# A nanobody against a Bathyarchaeota Toprim domain protein

## The starting design and how it sits

The starting design is a 123-residue nanobody set against a Toprim domain-containing protein from unclassified Candidatus Bathyarchaeota. All structures and outcomes here are computed predictions, untested by experiment.

Target sequence: MSETRKRDALERLKLLLSEVERSVDLVLVEGPRDVEALRYLGYAGEVATCNRFCVNDAELAETISSENERVLVLTDFDEEGSELNTRFSELLEHMGVTVEKAFRGEVARLMAALEVYVVEALDNVSESLSDVY

Starting nanobody: QVQLQESGGGLVQAGGSLRLSCTASGRTSDIDETGWFRQAPGKDREFVAAISSDGSRTDNAGSVKGRFTISRDNAKNTVYLQMNSLKPEDTAVYYCAAIVPDVGSSYIFENYWGQGTQVTVSS

Folding the sequences together gives this model.
Amino acid sequence: MSETRKRDALERLKLLLSEVERSVDLVLVEGPRDVEALRYLGYAGEVATCNRFCVNDAELAETISSENERVLVLTDFDEEGSELNTRFSELLEHMGVTVEKAFRGEVARLMAALEVYVVEALDNVSESLSDVY
Amino acid sequence: QVQLQESGGGLVQAGGSLRLSCTASGRTSDIDETGWFRQAPGKDREFVAAISSDGSRTDNAGSVKGRFTISRDNAKNTVYLQMNSLKPEDTAVYYCAAIVPDVGSSYIFENYWGQGTQVTVSS
């Protein structure tokens, strides 16, 4: 895939994240490196991480649901991240949260064009493409 | 900022016991959870056990349940992993990790890691 196509995908991803920021109350990611990657791409909205040891997923989902109505679950697109997406989406929807599945699908397509499948890699890919031109 | 130092690793025969210690320094009052992870050669790092800062919550991986016990001494800023009935499969580098809430967010948690301590269980 050419670097021109990757730069286009990256610019579309930045625009999509701007739309996400206006549309959801919270983005749920796996850990703090994912937060850093989203901030590098310009996402300034609220983010939660699920990198807890003793707090189970249902308890975290309850906390999120008490303050948020629209959530994007943006865990990684590998097997583990997809399992996390399913589990948190089910928990949150059960608690009355609207989970924005279309946004996740759009992110997946753009990240595949960038040939990355984990959110934390996005800052390195973005930096590499910017340094070239 | 939190620094973690593991100690207590070593060589032990199968069926034996070891007690690992993780001593925290820096902003230790900010620590919300402390856990132990391990990494065997050629394998991914895996969760072992964790404890909340007030000691009210613990969790153990299924593979160590009933053999390993996590505990804490807040006066010493130290978390312990008591490892009994050790097996060769427990051989790994054991890492201490701490979860700290990020300043200005109720939803973002930072991870801090120690350097690790080697545990070798001989058959």
């Amino acid at each position: 895939m050419s670097e021109t196509r990757k730069r286009d995908a990256l610019e579309r991803l930045k625009l999509l994240l701007s739309e996400v920021e206006r549309s959801v109350d919270l983005v749920l990611v796996e850990g703090p490196r994912d937060v850093e990657a989203l901030r590098y791409l310009g996402y300034a909205g609220e983010v939660a991480t699920c990198n807890r040891f003793c707090v189970n997923d249902a308890e975290l989902a309850e906390t999120i649901s008490s303050e948020n109505e629209r959530v994007l679950v943006l865990t990684d697109f590998d097997e583990e991240g997809s399992e996390l997406n399913t589990r948190f989406s089910e928990l949150l929807e059960h608690m009355g949260v609207t989970v924005e599945k279309a946004f996740r699908g759009e992110v997946a397509r753009l990240m595949a064009a960038l040939e990355v499948y984990v959110v934390e890699a996005l800052d390195n890919v973005s930096e590499s493409l910017s340094d070239v031109y | 900022q939190v620094q973690l130092q593991e100690s207590g690793g070593g060589l032990v025969q199968a069926g034996g016991s070891l007690r690992l210690s993780c001593t925290a320094s820096g902003r230790t009052s900010d620590i919300d959870e402390t856990g132990w992870f391990r990494q065997a050669p050629g394998k991914d790092r895996e969760f072992v056990a964790a404890i909340s800062s007030d000691g009210s919550r613990t969790d153990n991986a299924g593979s160590v349940k009933g053999r390993f016990t996590i505990s804490r001494d807040n006066a010493k800023n130290t978390v312990y992993l008591q490892m009994n009935s050790l097996k060769p499969e427990d051989t790994a580098v054991y890492y201490c990790a701490a979860i700290v809430p990020d300043v200005g967010s109720s939803y973002i948690f930072e991870n801090y890691w120690g350097q690790g301590t080697q545990v070798t269980v001989s058959s």

Numbering is sequential along each chain and follows no antibody scheme. The binder gathers E33, F37, A50, A97 and I99 around target F53, a loop residue. In CDR1, D32 and E33 form salt bridges with target R52, and in CDR2, R57 pairs with target E59. In CDR3, Y107 hydrogen-bonds backbone to backbone with target T49, while I108 rests against target V35 and V47.

Each step applies swaps to the reference, the best binder so far, and is judged against it.

## CDR3 and the edges of the F53 loop

Step 1. The predicted binding outlook for I99L/F109Y is positive. Binder I99 touches only target F53, whereas leucine also reaches N51 and R52, perhaps because it branches farther from the backbone. Binder Y109 keeps the contacts of phenylalanine. Both swaps enter the reference, their shares of the gain unresolved.

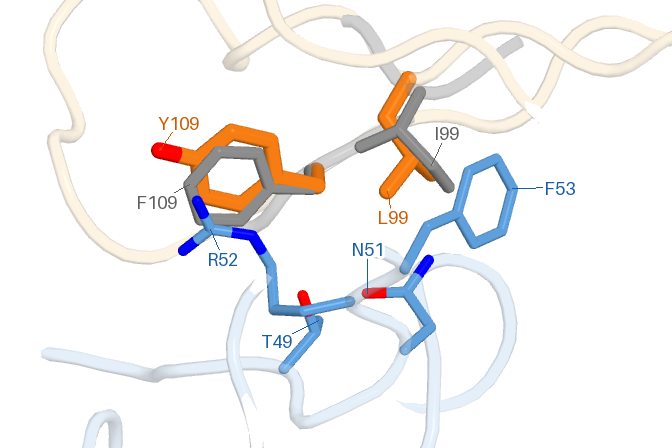
I99L/F109Y beside target T49, N51, R52 and F53, with old side chains gray, new ones orange and target residues blue. In every panel, a dashed line is a polar contact in that particular model; the discussion ignores those that don't recur across predictions.

Step 2. When L99I/Y107M is applied, binding is expected to weaken. Position 99 again touches only target F53. Methionine keeps the backbone pairing but loses tyrosine's packing with target L26 and I64 and its hydrogen bonds to E67 and N68. Either loss could matter.

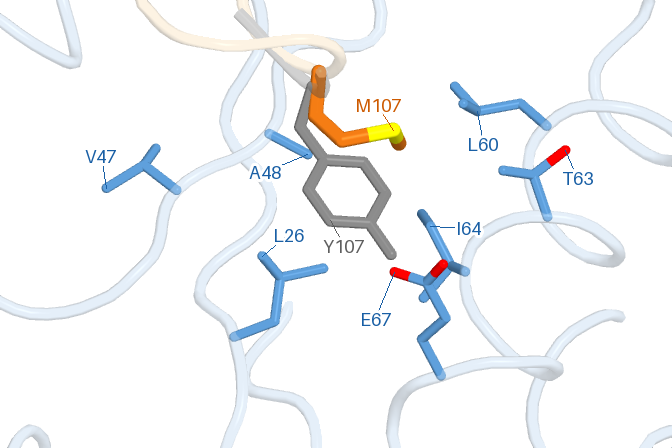
Y107M among target L26, A48, T63, I64 and E67.

Step 3. With D32S/D59N, the modelled association seems to improve. Binder S32 gives up the salt bridge to target R52, while N59 in CDR2 hydrogen-bonds to the backbone of target F53, which aspartate only grazes. An amide can donate a hydrogen bond where a carboxylate cannot, which may help. Both swaps are carried forward.

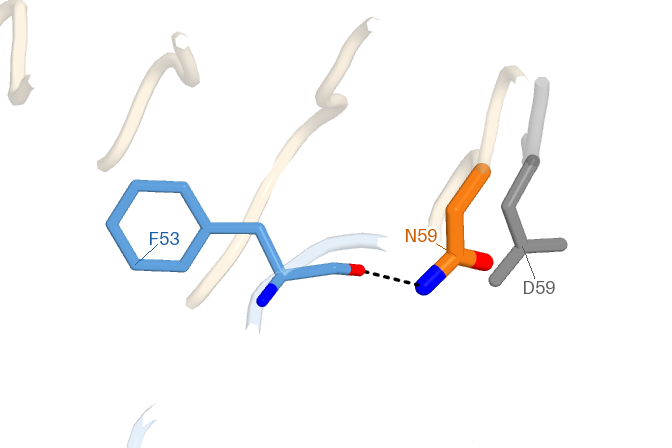
D59N beside target F53.

## The target's strands and the CDR2 side

Step 4. Owing to Y107W/Y109D, the predicted complex weakens greatly. Tryptophan packs broadly but lacks the hydrogen bonds to target E67 and N68. Binder D109 forms a salt bridge with target R52 but loses its backbone bond to target N51. The E33 salt bridge disappears, possibly through competition between the binder's acids, as does the R57 bond to target C54.

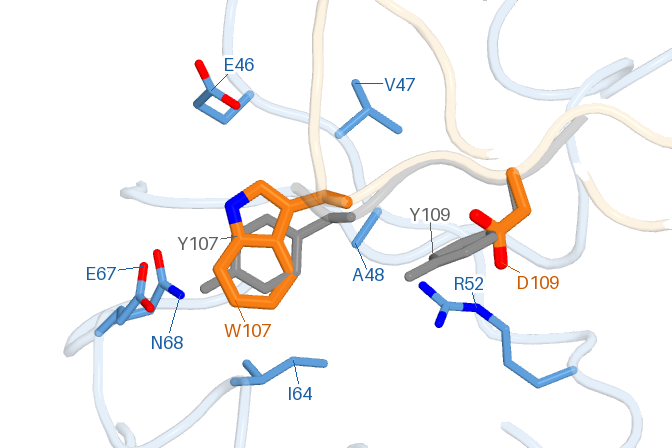
Y107W/Y109D with target A48, R52, I64, E67 and N68.

Step 5. R57I/Y107R is predicted to render the binder less potent than the reference. Isoleucine leans on target C54 but forfeits the bridge to target E59. Binder R107 gains salt bridges with target E46 and E67 while leaving I64 and N68, and binder I108 slips off target V47. The new charge pairs apparently do not repay these losses.

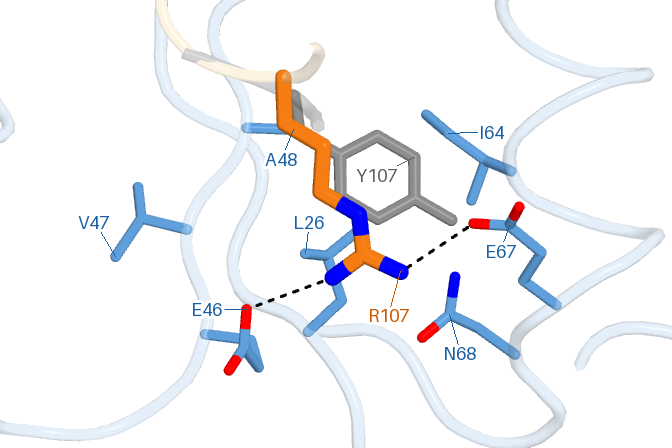
Y107R among target L26, E46, I64, E67 and N68.

Step 6. For A50S/I108R, the computed outlook is strongly negative. No reliable pose emerges, so new contacts cannot be read. In the reference, A50 touches target F53 and I108 covers target V35 and V47, and polar replacements plausibly suit these greasy surfaces poorly.

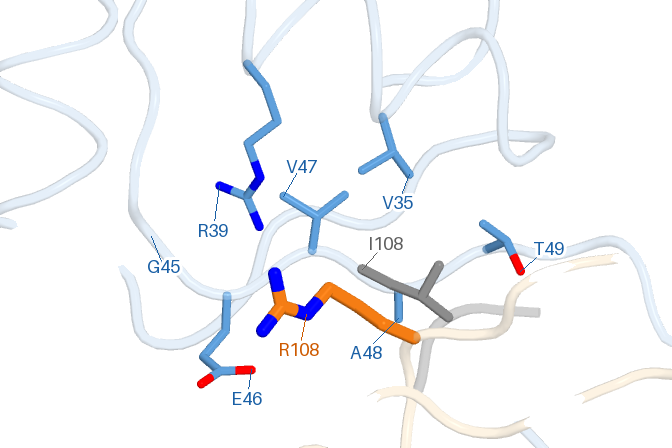
I108R near target V35, R39 and V47.

Step 7. When G35K/R57P is applied, predicted binding falls sharply, and the binder's placement becomes uncertain. Binder G35 lies at the edge of target F53, where lysine might bury a charge. Proline cannot reproduce arginine's bonds to target C54 and E59 and may distort CDR2.

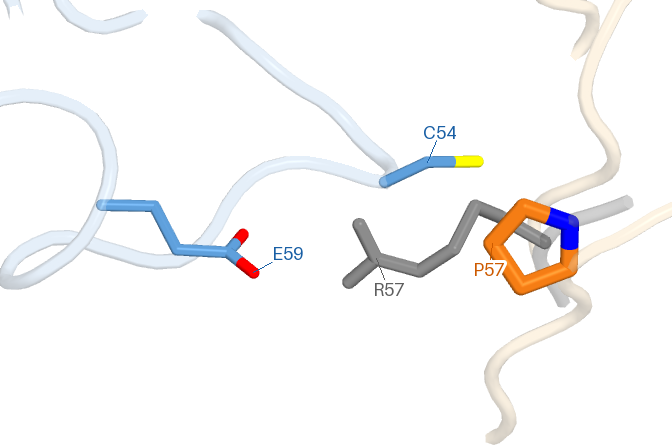
R57P laid onto the earlier design's pose, near target C54 and E59.

## Around target R52 and C54

Step 8. With R57S/Y109F, the modelled association seems to hold. Serine drops the bonds to target C54 and E59. Phenylalanine loses the hydrogen bond to target R52 but keeps its packing and backbone bonds. The lost polar contacts appear dispensable here, and the reference stays.

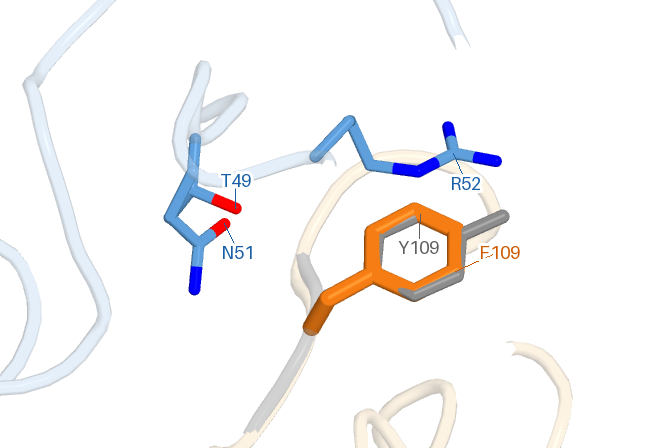
Y109F beside target T49, N51 and R52.

Step 9. Owing to E33R/Y109G, the complex is expected to weaken severely, and no trustworthy pose is found. In the reference, E33 pairs with target R52 and bonds to the backbone of F53 and C54. Arginine would plausibly repel target R52, while glycine removes the ring lying against it.

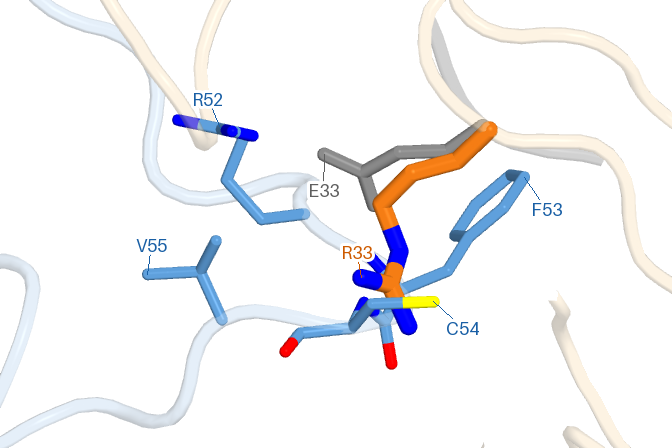
E33R laid onto the earlier design's pose, by target R52, F53, C54 and V55.

Step 10. R57S/S106R leaves the binder about as potent as the reference in the prediction. Binder S106 has no lasting contact, whereas R106 forms a salt bridge with target E67, and S57 again gives up target E59. The changes may cancel or may both matter little. Neither is kept.

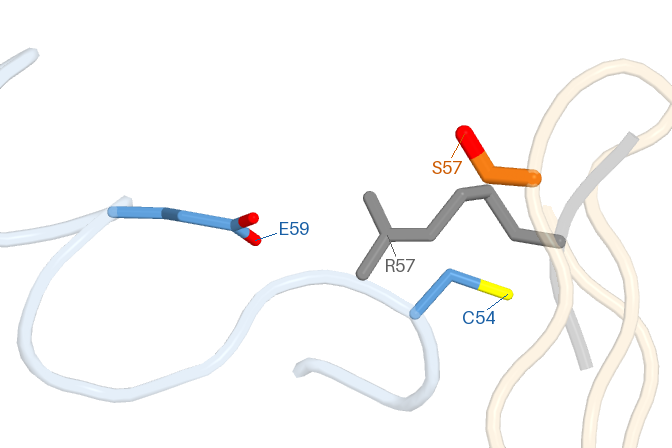
R57S near target C54 and E59.

Step 11. The predicted outlook for E33F/R57Y is very poor, with no dependable placement. Aromatic rings cannot replace the salt bridges to target R52 and E59. Since serine seems tolerated at binder position 57, suspicion falls on losing E33, though this pair cannot establish that.

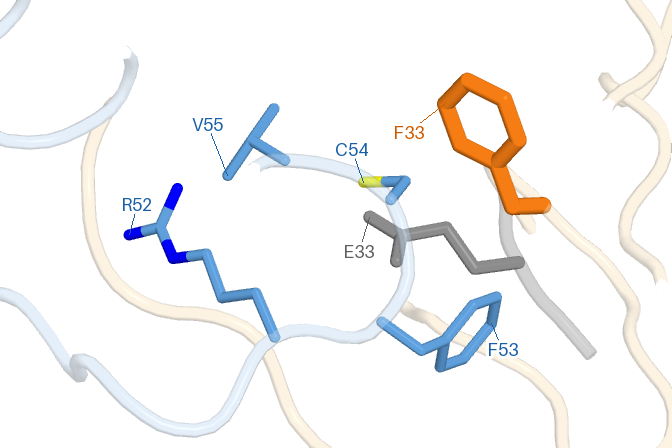
E33F by target R52, F53, C54 and V55.

## The pocket around target F53

Step 12. When R57K/L99D is applied, binding is expected to weaken greatly. Lysine retains the bridge to target E59 but not the bond to C54. Aspartate pairs with target R52, yet places a charge against the F53 ring, where shedding water is probably costly. Binder N111 also loses its hydrogen bond to target N51.

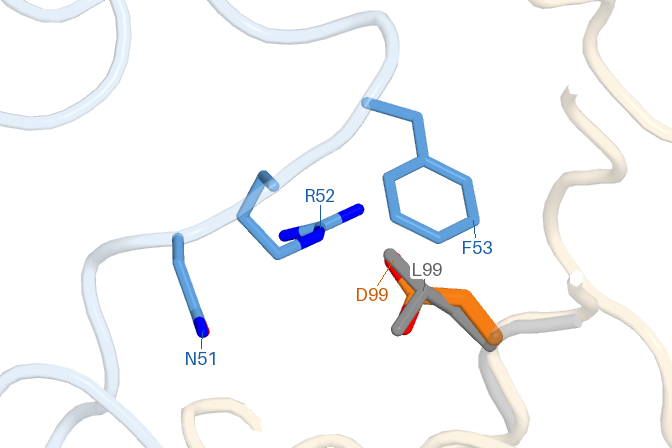
L99D against target N51, R52 and F53.

Step 13. With G35R/I51L, the computed association deteriorates badly and the pose is unresolved. Binder G35 and I51 only brush target F53 and C54, respectively. As with lysine, a long charged side chain at position 35 may disrupt the pocket, although I51L is not tested alone.

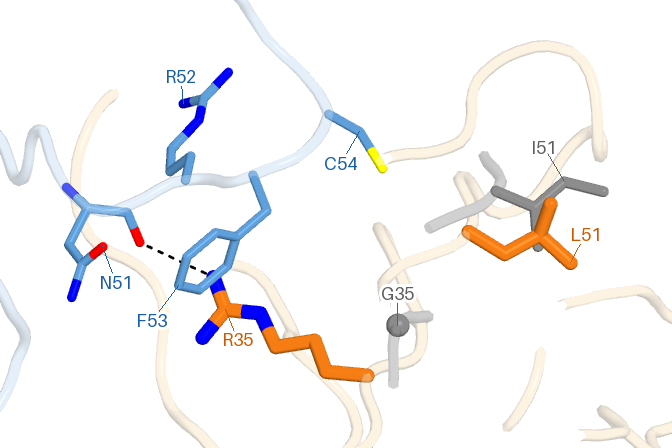
G35R/I51L near target N51, R52, F53 and C54.

Step 14. Owing to A50F/Y107W, the predicted complex is far weaker and has no convincing arrangement. Phenylalanine may fill the space that alanine leaves for target F53, and tryptophan lacks the hydroxyl that tyrosine offers target E67 and N68.

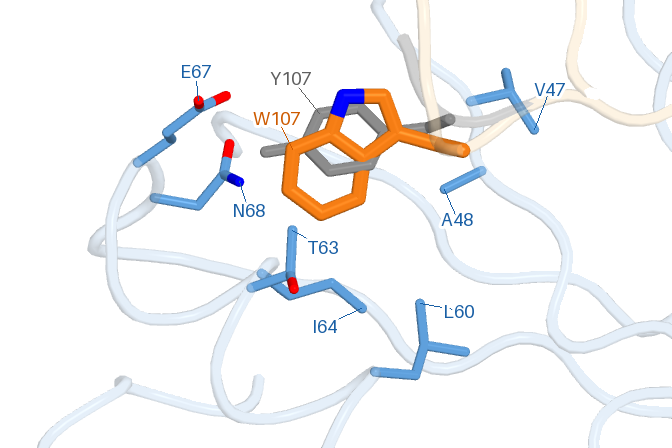
Y107W among target A48, T63, I64, E67 and N68.

Step 15. N59K/L99H is expected to make the binder much less potent. Lysine loses the hydrogen bond to the target F53 backbone, and histidine touches F53 without reaching N51 or R52. The bonds from binder Y109 to target T49 and binder N111 to target N51 also vanish, suggesting that CDR3 shifts.

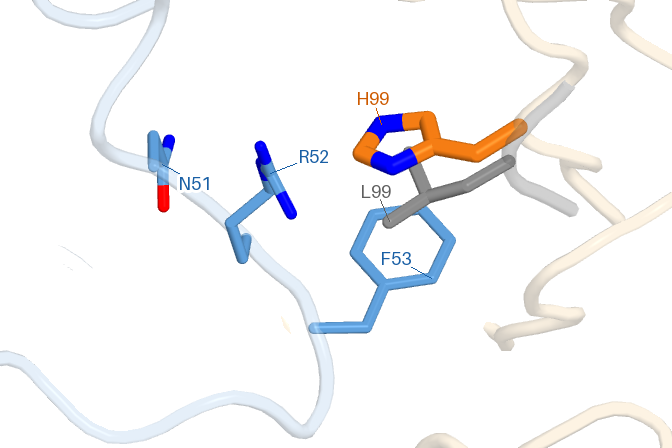
L99H against target N51, R52 and F53.

Step 16. For G35L/Y109R, the predicted outlook is neutral. Binder L35 and F47 now contact target F53, and binder S52 and R57 pack against target C54. Binder R109 keeps its backbone bonds but brings a like charge near target R52, which loses its contacts with binder E33 and L99. Binder A97 also leaves target F53. Gains may offset losses, and the reference stands.

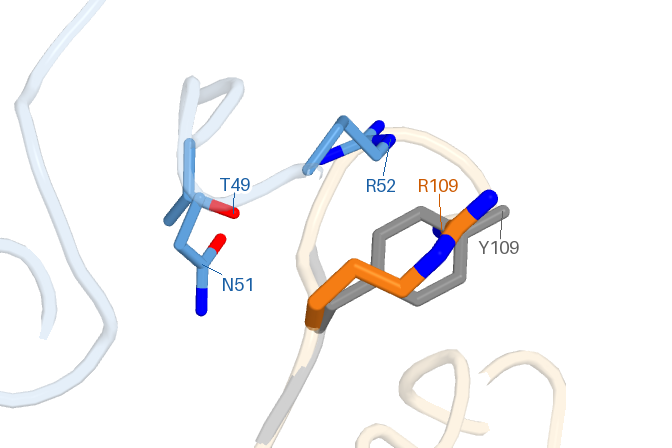
Y109R beside target T49, N51 and R52.

Step 17. When L99R/Y109F is applied, modelled binding drops steeply. Arginine bonds to the target N51 backbone but sits close to positively charged R52. Binder F109 loses its backbone bonds, E33 its salt bridge and R57 its bond to target C54. Because F109 is tolerated in step 8, the charge at position 99 is the likelier cause.

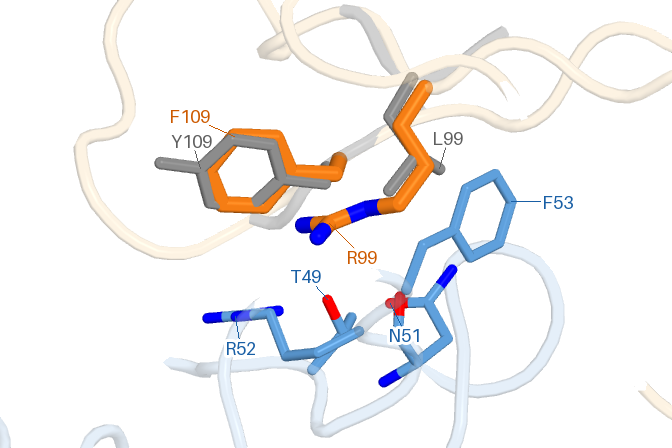
L99R/Y109F with target T49, N51, R52 and F53.

## The helix at target P32

Step 18. With D102E/E110Q, the predicted association seems to improve. Binder E110 sits near the like charge of target E36, whereas neutral glutamine settles against target P32. Position 102 makes no persistent contact either way, and Y107 stops touching target E46. Relief of repulsion is a plausible explanation, though the swaps are not separated. Both are kept.

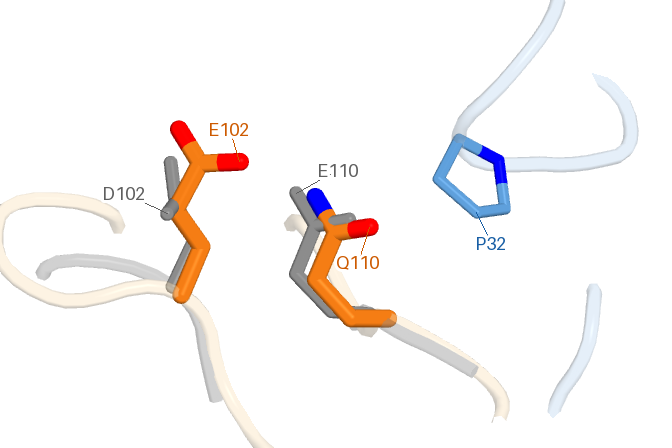
D102E/E110Q with target P32.

## The whole interface

The best design carries D32S/D59N/I99L/D102E/F109Y/E110Q. It is predicted to bind far better than the start, with a confidently modelled interface.

Final nanobody: QVQLQESGGGLVQAGGSLRLSCTASGRTSDISETGWFRQAPGKDREFVAAISSDGSRTNNAGSVKGRFTISRDNAKNTVYLQMNSLKPEDTAVYYCAALVPEVGSSYIYQNYWGQGTQVTVSS

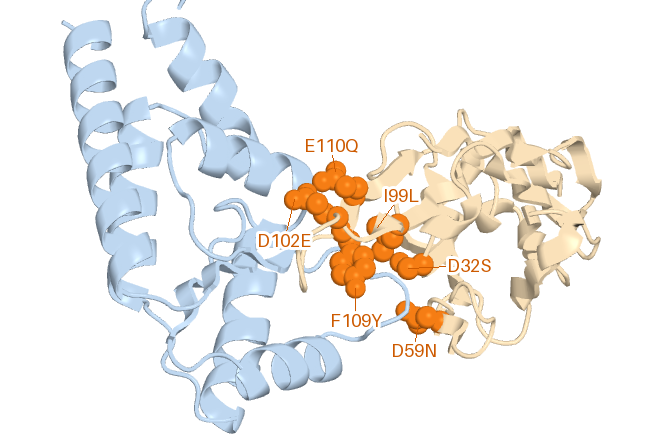
The final complex, with the target pale blue, the binder pale orange and side chains that differ from the start as orange spheres.

The predictions favor an uncharged pocket around target F53, built from binder F37, small A50 and A97, and leucine at 99. At its rim they favor acidic E33, which holds target R52 and the loop backbone, and an amide at binder position 59. Along CDR3 they favor tyrosine at 107 for both packing and hydrogen bonding, hydrophobic I108, intact backbone bonds from 109, and neutral glutamine at 110. Binder positions 57 and 109 allow some variety, and 35 accepts leucine in one pairing.

Since all swaps come in pairs, the cautions are inferences. The predictions argue against charge at binder positions 35, 99 or 108, bulk at 50, and replacing E33 or Y107. They also give no reason to trade a well-fitting hydrophobic contact for a new salt bridge.